The target is an addiction module toxin of the HicA family.

Target sequence: MGRLAGFSYREVAARLKRFGFQFRRQAEGSHEIWFCPETGRYTTLPRHPGTIPEGTLRAILKQAGISVDEFLKA

Starting binder sequence: SAILRLIRFTYRELKREIKRLKKEKKRKGGSEADSEQIADLEAFAELLEDALASPPALAIARSPAFRRYFALFYRDNRRVMRRIIRRYRAL

In silico complex, binder last:
């Protein structure tokens, strides 16, 4: 349905790494803080079984400064 | 400088707000949305801490990239940020 539906934690994390993000530390609940040294940006990534909700992934990308098109090509 | 004083104040108030929200979540039985909000505030606190720790902190604080990210965070967390700004103005 949506272009950002069906991505797991592992798939999102792998793509974030390709954009220069790396795990920084554990935050509240299941959320991890990820950091990109090149841009100085942070984003939060929830670690759960199953898929990340489409709206949550959109928010992750917005905070990370990654377009949907860029993310899908990764 | 005035911008650095604002950033330091914002950082301290943000840390206080994070503690308050964690305490409330623990008392009330919080949701995943509450955890997401707190985590986002924690990530922003990391940004401010890094900016304050860097030797050219003023240059970082004035950079377009930092200002753009700060504006996005303010928009997405308006309620918390308005409270902080009100307290700063009351000083």
């Amino acid at each position: 349905m949506g272009r950002l539906a069906g991505f797991s934690y592992r798939e999102v994390a792998a793509r974030l790494k390709r954009f220069g993000f790396q795990f920084r530390r554990q935050a509240e609940g299941s959320h991890e803080i990820w950091f990109c040294p090149e841009t100085g940006r942070y984003t939060t990534l929830p670690r759960h079984p199953g898929t990340i909700p489409e709206g949550t992934l959109r928010a992750i990308l917005k905070q990370a400064g990654i377009s949907v098109d860029e993310f899908l090509k990764a | 400088s005035a911008i650095l004083r604002l950033i330091r104040f914002t950082y301290r108030e943000l840390k206080r707000e994070i503690k308050r929200l964690k305490k409330e979540k623990k008392r009330k039985g919080g949701s995943e949305a509450d955890s997401e909000q707190i985590a986002d505030l924690e990530a922003f606190a990391e940004l401010l801490e890094d900016a304050l720790a860097s030797p050219p902190a003023l240059a970082i604080a004035r950079s377009p990239a930092f200002r753009r990210y700060f504006a996005l965070f303010y928009r997405d967390n308006r309620r918390v940020m308005r409270r902080i700004i009100r307290r700063y103005r009351a000083l």

All structures and binding effects described here are computational predictions, and none has been measured.

The first trial puts methionine in place of Glu42, on binder helix 2. The glutamate forms a salt bridge with target Arg25, rests against target Ala27 and hydrogen-bonds to the backbone of target Glu28, despite their like charges. The edit is predicted to render the binder far less sticky toward the target. No reliable bound structure emerges, which suggests that the starting design depends on these polar contacts. It remains the parent, the best design so far.

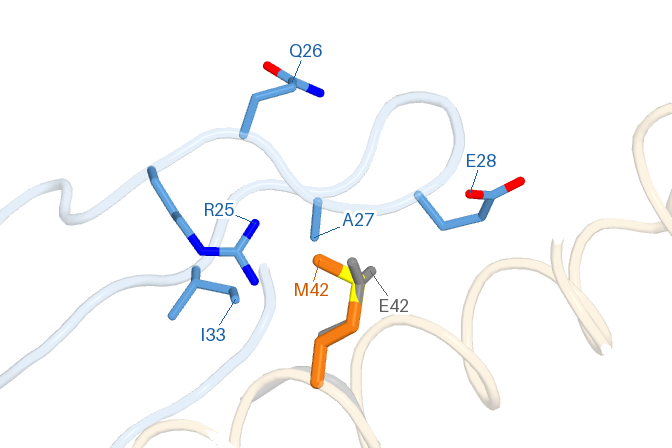
Methionine (orange) in place of Glu42 (gray), overlaid on the parent's pose, with target Arg25, Ala27 and Glu28 in blue. Here and below, any dashes link polar atoms that lie close in one sampled model; a bond that most other predictions lack is treated as absent in the text.

The second trial puts aspartate in place of Ser35, a helix 2 residue lying against target Glu28. Much weaker binding is computed for this edit. The binder docks differently, with the aspartate beside target Gly55. Repulsion between the new carboxylate and target Glu28 probably disfavors the original arrangement.

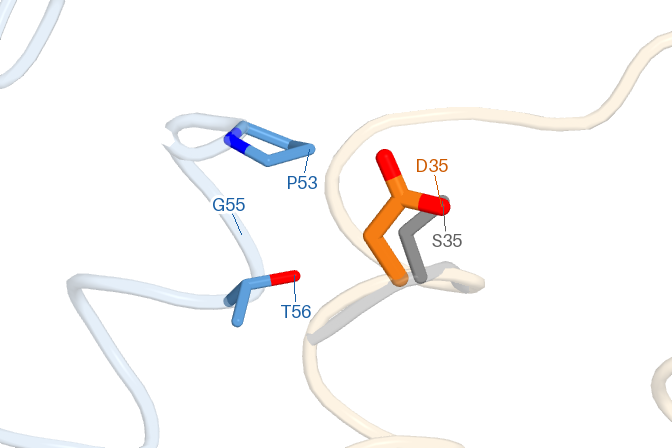
Aspartate in place of Ser35, with the parent overlaid on the variant's pose, near target Pro53, Gly55 and Thr56.

Farther along helix 2, Asp50 forms a salt bridge with target Arg24 and a hydrogen bond with target Tyr42. If the binder takes on phenylalanine in place of Asp50, its engagement is expected to be severely impaired. The variant cannot be placed on the target with confidence. A phenyl ring can supply neither polar interaction, a likely reason for the loss.

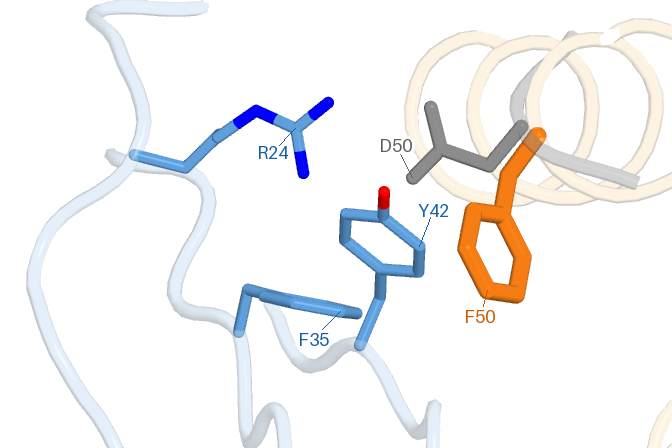
Phenylalanine in place of Asp50, overlaid on the parent's pose, with target Arg24, Phe35 and Tyr42.

The fourth trial concerns methionine in place of Leu47, which sits on helix 2 against target Tyr42. Predicted binding improves, and the variant becomes the parent. Methionine touches the same tyrosine, binder Tyr69 now leans on it too, and binder Glu46 shifts its packing from target Arg25 to Arg24. The flexible, unbranched side chain may fit the ring more comfortably than leucine does.

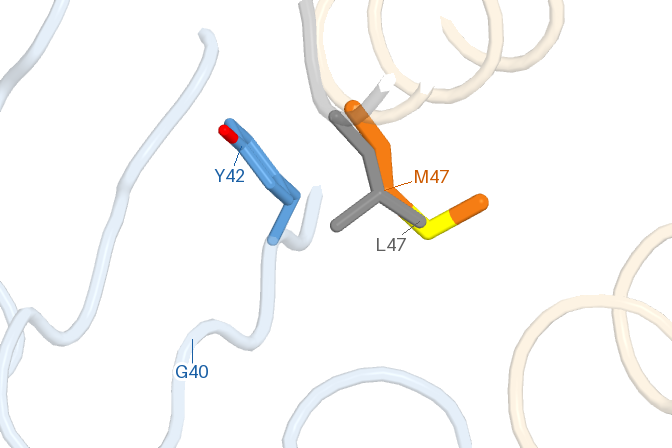
Methionine in place of Leu47, with target Gly40 and Tyr42.

Next comes leucine in place of Glu46, a helix 2 residue that lies against target Arg24 and Tyr42 and forms salt bridges with target Arg24 and Arg25. In this trial, the edit renders the modelled binder stickier, and it joins Met47 in the parent. Leucine nestles among target Arg24, Arg25, Ile33 and Tyr42, whose nonpolar portions appear to suit a hydrophobic partner. The charges also regroup: binder Glu49 takes over from Glu42 in pairing with target Arg25, and binder Lys22 gains a salt bridge to target Glu28. Binder Glu36 and Tyr69 lose some packing.

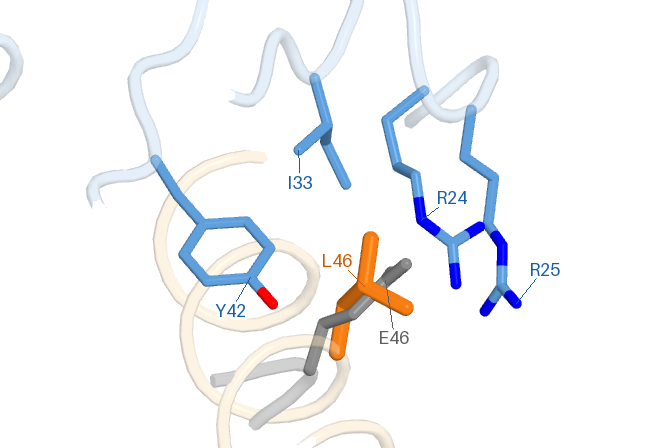
Leucine in place of Glu46, with target Arg24, Arg25, Ile33 and Tyr42.

The sixth trial puts tryptophan in place of binder Asp50, still the partner of target Arg24 and Tyr42. Computed binding is far weaker. The indole touches target Arg24, Arg25, Ile33 and Tyr42, but with the binder in a different pose. Since binder Leu46 already covers that patch in the parent, the variant seems to give up polar contacts for little in return.

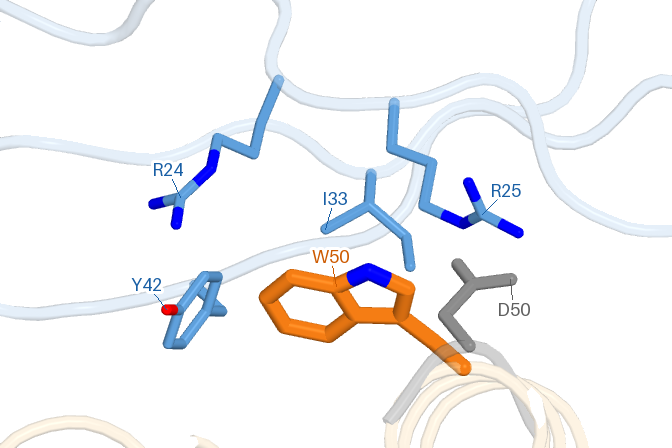
Tryptophan in place of Asp50, with the parent overlaid on the variant's pose, near target Arg24, Arg25, Ile33 and Tyr42.

On binder helix 4, Asp76 has no lasting contact with the target. With glutamine in place of Asp76, engagement is predicted to be roughly preserved, and the edit is not carried forward. Glutamine hydrogen-bonds to target Gln63, while binder Tyr69 settles against target Tyr42 and Gln63. The contacts do not explain why these additions bring no clear benefit.

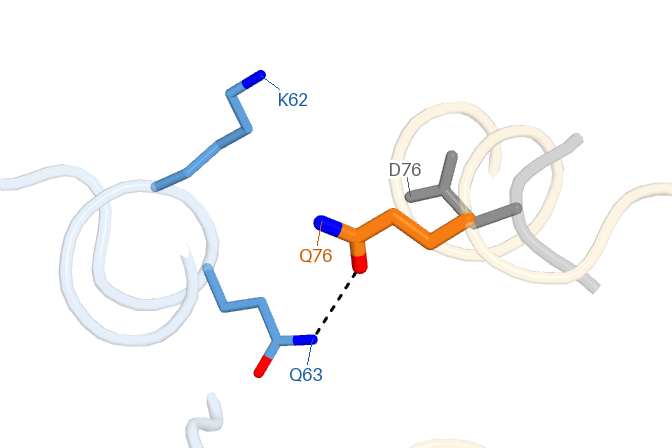
Glutamine in place of Asp76, with target Lys62 and Gln63.

The eighth trial combines methionine in place of Lys22, leucine in place of Lys25 and glutamine in place of Asp50. Both lysines reach from binder helix 1 to form salt bridges with target Glu28, while the aspartate holds target Arg24 and Tyr42. The predicted consequence is that binding worsens sharply. No dependable complex is obtained. Removing charge pairs at two separate sites is a plausible cause, although the share of each edit is unknown.

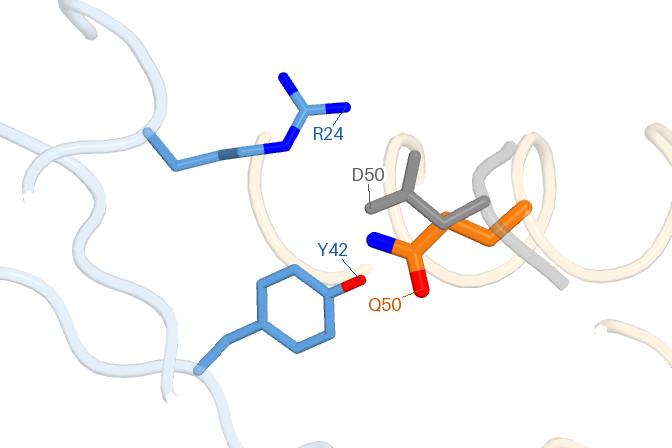
Glutamine in place of Asp50, overlaid on the parent's pose, with target Arg24 and Tyr42.

The ninth trial puts lysine in place of binder Glu42, which touches target Ala27 and bonds to the backbone of target Glu28, close to that residue's negative charge. This is predicted to leave the binder far less sticky, and its position on the target becomes uncertain. Although a positive charge might seem to suit target Glu28, lysine cannot accept a backbone hydrogen bond and may be repelled by target Arg25.

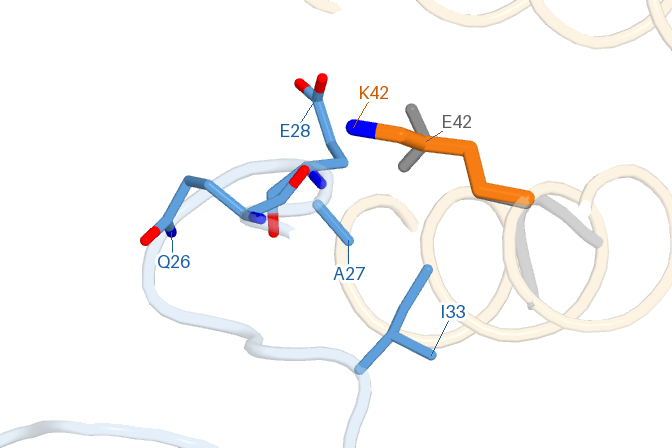
Lysine in place of Glu42, overlaid on the parent's pose, with target Ala27, Glu28 and Ile33.

The tenth trial brings arginine in place of Lys25, threonine in place of Glu32 and arginine in place of Ile38. In the parent, Lys25 pairs with target Glu28, Ile38 lies against that same residue, and Glu32 grazes target Ser30, His31, Pro46 and His48. The computed result is much weaker binding. Both arginines form salt bridges with target Glu28, binder Asp40 gains a hydrogen bond to target Gln63, and the threonine finds no steady partner. These contacts do not readily explain the loss, and no single edit can be blamed.

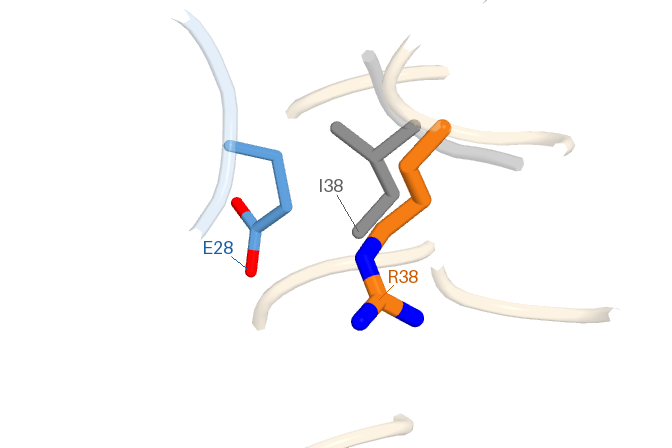
Arginine in place of Ile38, with target Glu28.

Ala39, on binder helix 2, presents its methyl group to target His31. If the binder carries lysine in place of Ala39, its engagement is expected to be greatly impaired. No convincing bound arrangement is found. The helix probably approaches the target too closely here to accommodate a long, charged side chain.

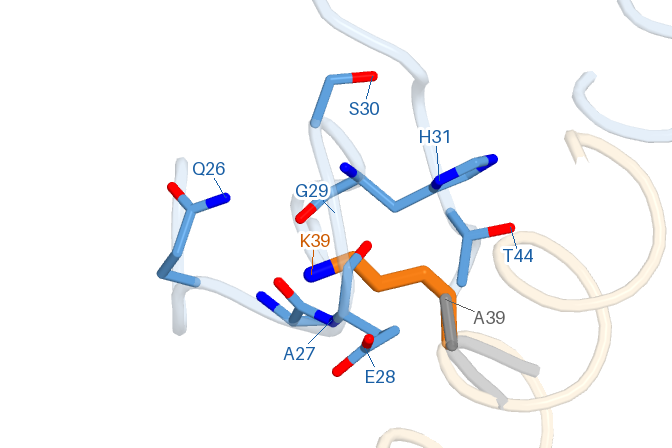
Lysine in place of Ala39, overlaid on the parent's pose, with target Glu28, His31 and Thr44.

The twelfth trial concerns glutamate in place of Ala39, glycine in place of Met47 and tryptophan in place of Asp50. The original residues meet, respectively, target His31, target Tyr42, and target Arg24 together with Tyr42. Predicted binding worsens greatly, and the docking is unresolved. Crowding at position 39, lost packing and helix stability at 47, and lost polar contacts at 50 could all contribute. The tryptophan alone is already very costly in this parent, so the other edits cannot be judged.

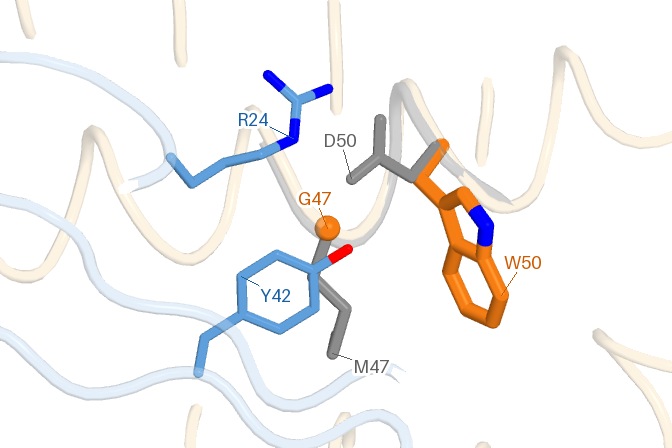
Tryptophan in place of Asp50 and glycine in place of Met47, overlaid on the parent's pose, with target Arg24 and Tyr42.

The thirteenth trial puts histidine in place of both Glu32 and Asp40, and asparagine in place of Asp50, all on binder helix 2. Glu32 skims the target around His31, Asp40 hydrogen-bonds to target Thr44, and Asp50 engages target Arg24 and Tyr42. Together, the edits render the modelled binder less sticky. Binder His40 keeps the bond to target Thr44, but His32 only brushes target His31, and Asn50 only brushes target Tyr42. The salt bridge to target Arg24 disappears, as does that between binder Glu49 and target Arg25. These losses may explain the decline, though the edits are not tested separately.

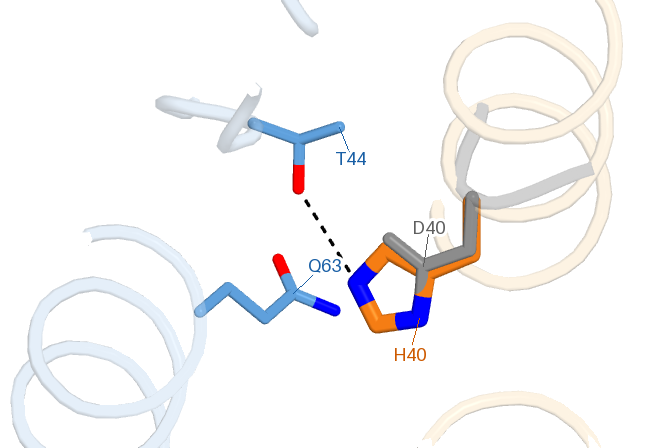
Histidine in place of Asp40, with target Thr44 and Gln63.

The fourteenth trial alters binder helix 4, with asparagine in place of Tyr69, lysine in place of Phe73 and glutamine in place of Asp76. The tyrosine makes only glancing contact with target Tyr42, and the other two have no steady partner on the target. Far tighter binding is computed, and all three edits enter the parent. Asn69 hydrogen-bonds to target Arg41 and to the backbone of target Thr39 and Gly40. Lys73 lies along target Tyr42, bonding to its backbone and to target Gln63, against which Gln76 also rests. Polar side chains thus appear to give helix 4 a hold that the aromatic ones do not. Gln76 alone changes little in the seventh trial, so the gain probably requires one or both of the other edits.

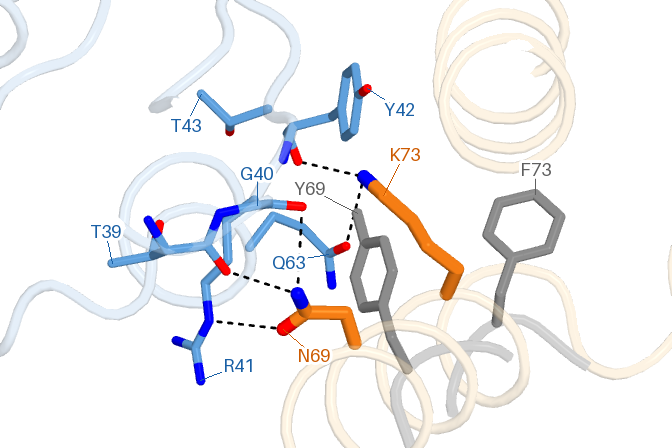
Asparagine in place of Tyr69 and lysine in place of Phe73, with target Thr39, Gly40, Arg41, Tyr42 and Gln63.

Binder Glu32 still makes only faint contact with target Ser30, His31, Pro46 and His48. If the binder takes on aspartate in place of Glu32, its predicted engagement is essentially preserved, and the parent is retained. The shorter acid hydrogen-bonds to target His48, but a bond at the edge of the interface may be worth little in competition with water.

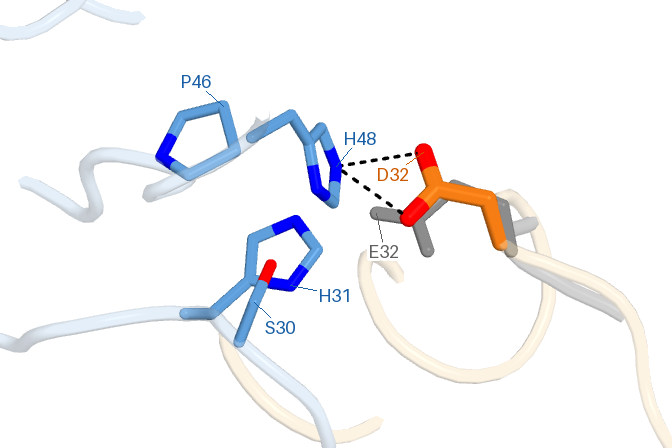
Aspartate in place of Glu32, with target Ser30, His31, Pro46 and His48.

The sixteenth trial concerns glutamate in place of binder Asp50, which pairs with target Arg24 and now both bonds to and leans on target Tyr42. Predicted binding holds, and the parent keeps its aspartate. Glutamate reproduces these interactions, although binder Leu46 loses touch with target Arg24. Set beside the other replacements at this position, the result suggests that the carboxylate matters more than its exact reach.

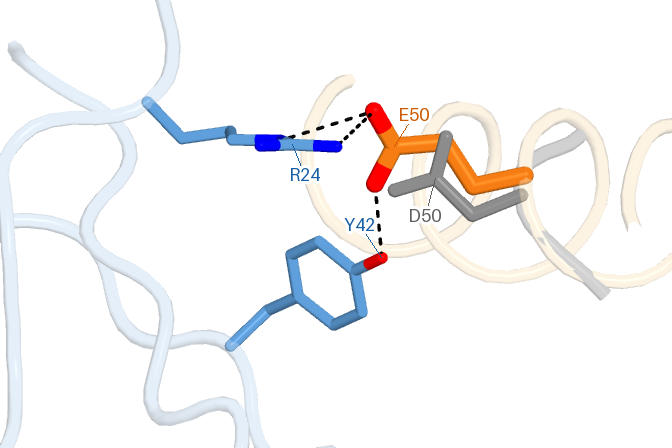
Glutamate in place of Asp50, with target Arg24 and Tyr42.

The seventeenth trial puts methionine in place of Glu42 in the current parent, where the glutamate touches target Ala27 and bonds to the backbone of the like-charged target Glu28. Here the edit is predicted to leave the binder about as sticky as before, and it is not adopted. Methionine lies against both target residues, perhaps offsetting the lost hydrogen bond through packing and reduced repulsion. The contrast with the first trial may arise because binder Glu49 now pairs with target Arg25 and helix 4 provides additional support.

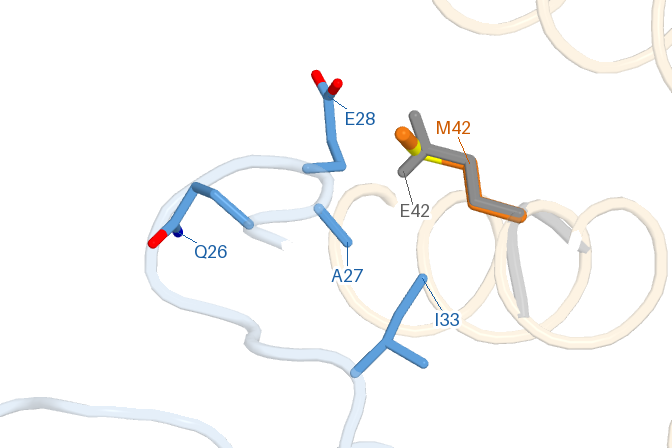
Methionine in place of Glu42, with target Gln26, Ala27, Glu28 and Ile33.

The eighteenth trial puts tyrosine in place of binder Met47, which rests on target Tyr42. Computation gives far weaker binding. The new ring still meets target Tyr42, but the binder sits differently. Since leucine and methionine both fit here, the bulk and rigidity of tyrosine are the likely difficulty.

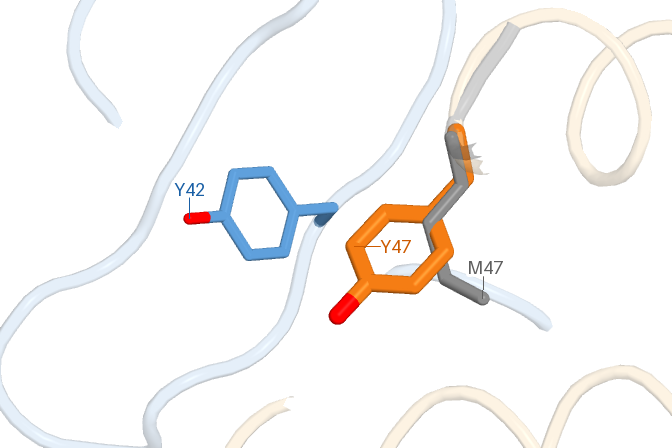
Tyrosine in place of Met47, with the parent overlaid on the variant's pose, near target Tyr42.

The best design overall is that of the fourteenth trial, predicted to bind far more tightly than the start and with a confidently modelled interface. It carries leucine in place of Glu46, methionine in place of Leu47, asparagine in place of Tyr69, lysine in place of Phe73 and glutamine in place of Asp76.

Final binder sequence: SAILRLIRFTYRELKREIKRLKKEKKRKGGSEADSEQIADLEAFALMLEDALASPPALAIARSPAFRRNFALKYRQNRRVMRRIIRRYRAL

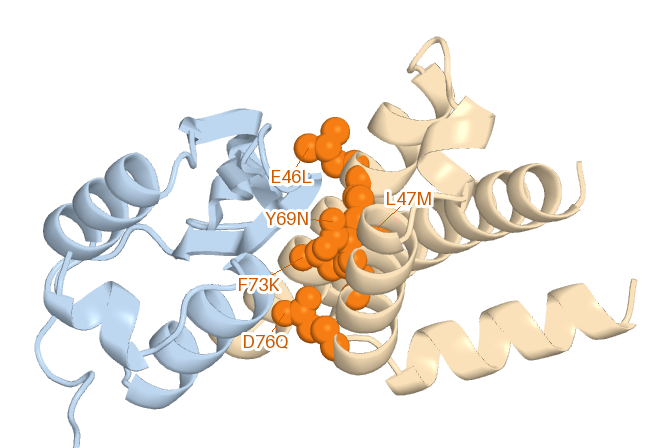
The final complex, with the target in pale blue, the binder in pale orange and the side chains that differ from the start as orange spheres.

The predictions favor a binder whose helix 2 meets the target's strands with a nonpolar center bordered by acids. Leucine suits binder position 46, among target Arg24, Arg25, Ile33 and Tyr42, and methionine suits position 47, against target Tyr42. Alanines at 39 and 43 lie close to target His31 and Ile33. Position 50 calls for aspartate or glutamate to engage target Arg24 and Tyr42, while binder Glu49 pairs with target Arg25 and binder Asp40 bonds to target Thr44.

Around this center, the favored design keeps Lys22 and Lys25 of helix 1 beside target Glu28. On helix 4 it carries Asn69, Lys73 and Gln76, a polar set that reaches target Gln63 and the target segment from Thr39 to Tyr42.

The predictions disfavor an acid at binder position 35, lysine at 39 or 42, tyrosine at 47 and aromatic residues at 50. Glutamate is the safer choice at 42, where methionine is tolerated only in the design with more support elsewhere. Added salt bridges or hydrogen bonds do not by themselves ensure tighter predicted binding.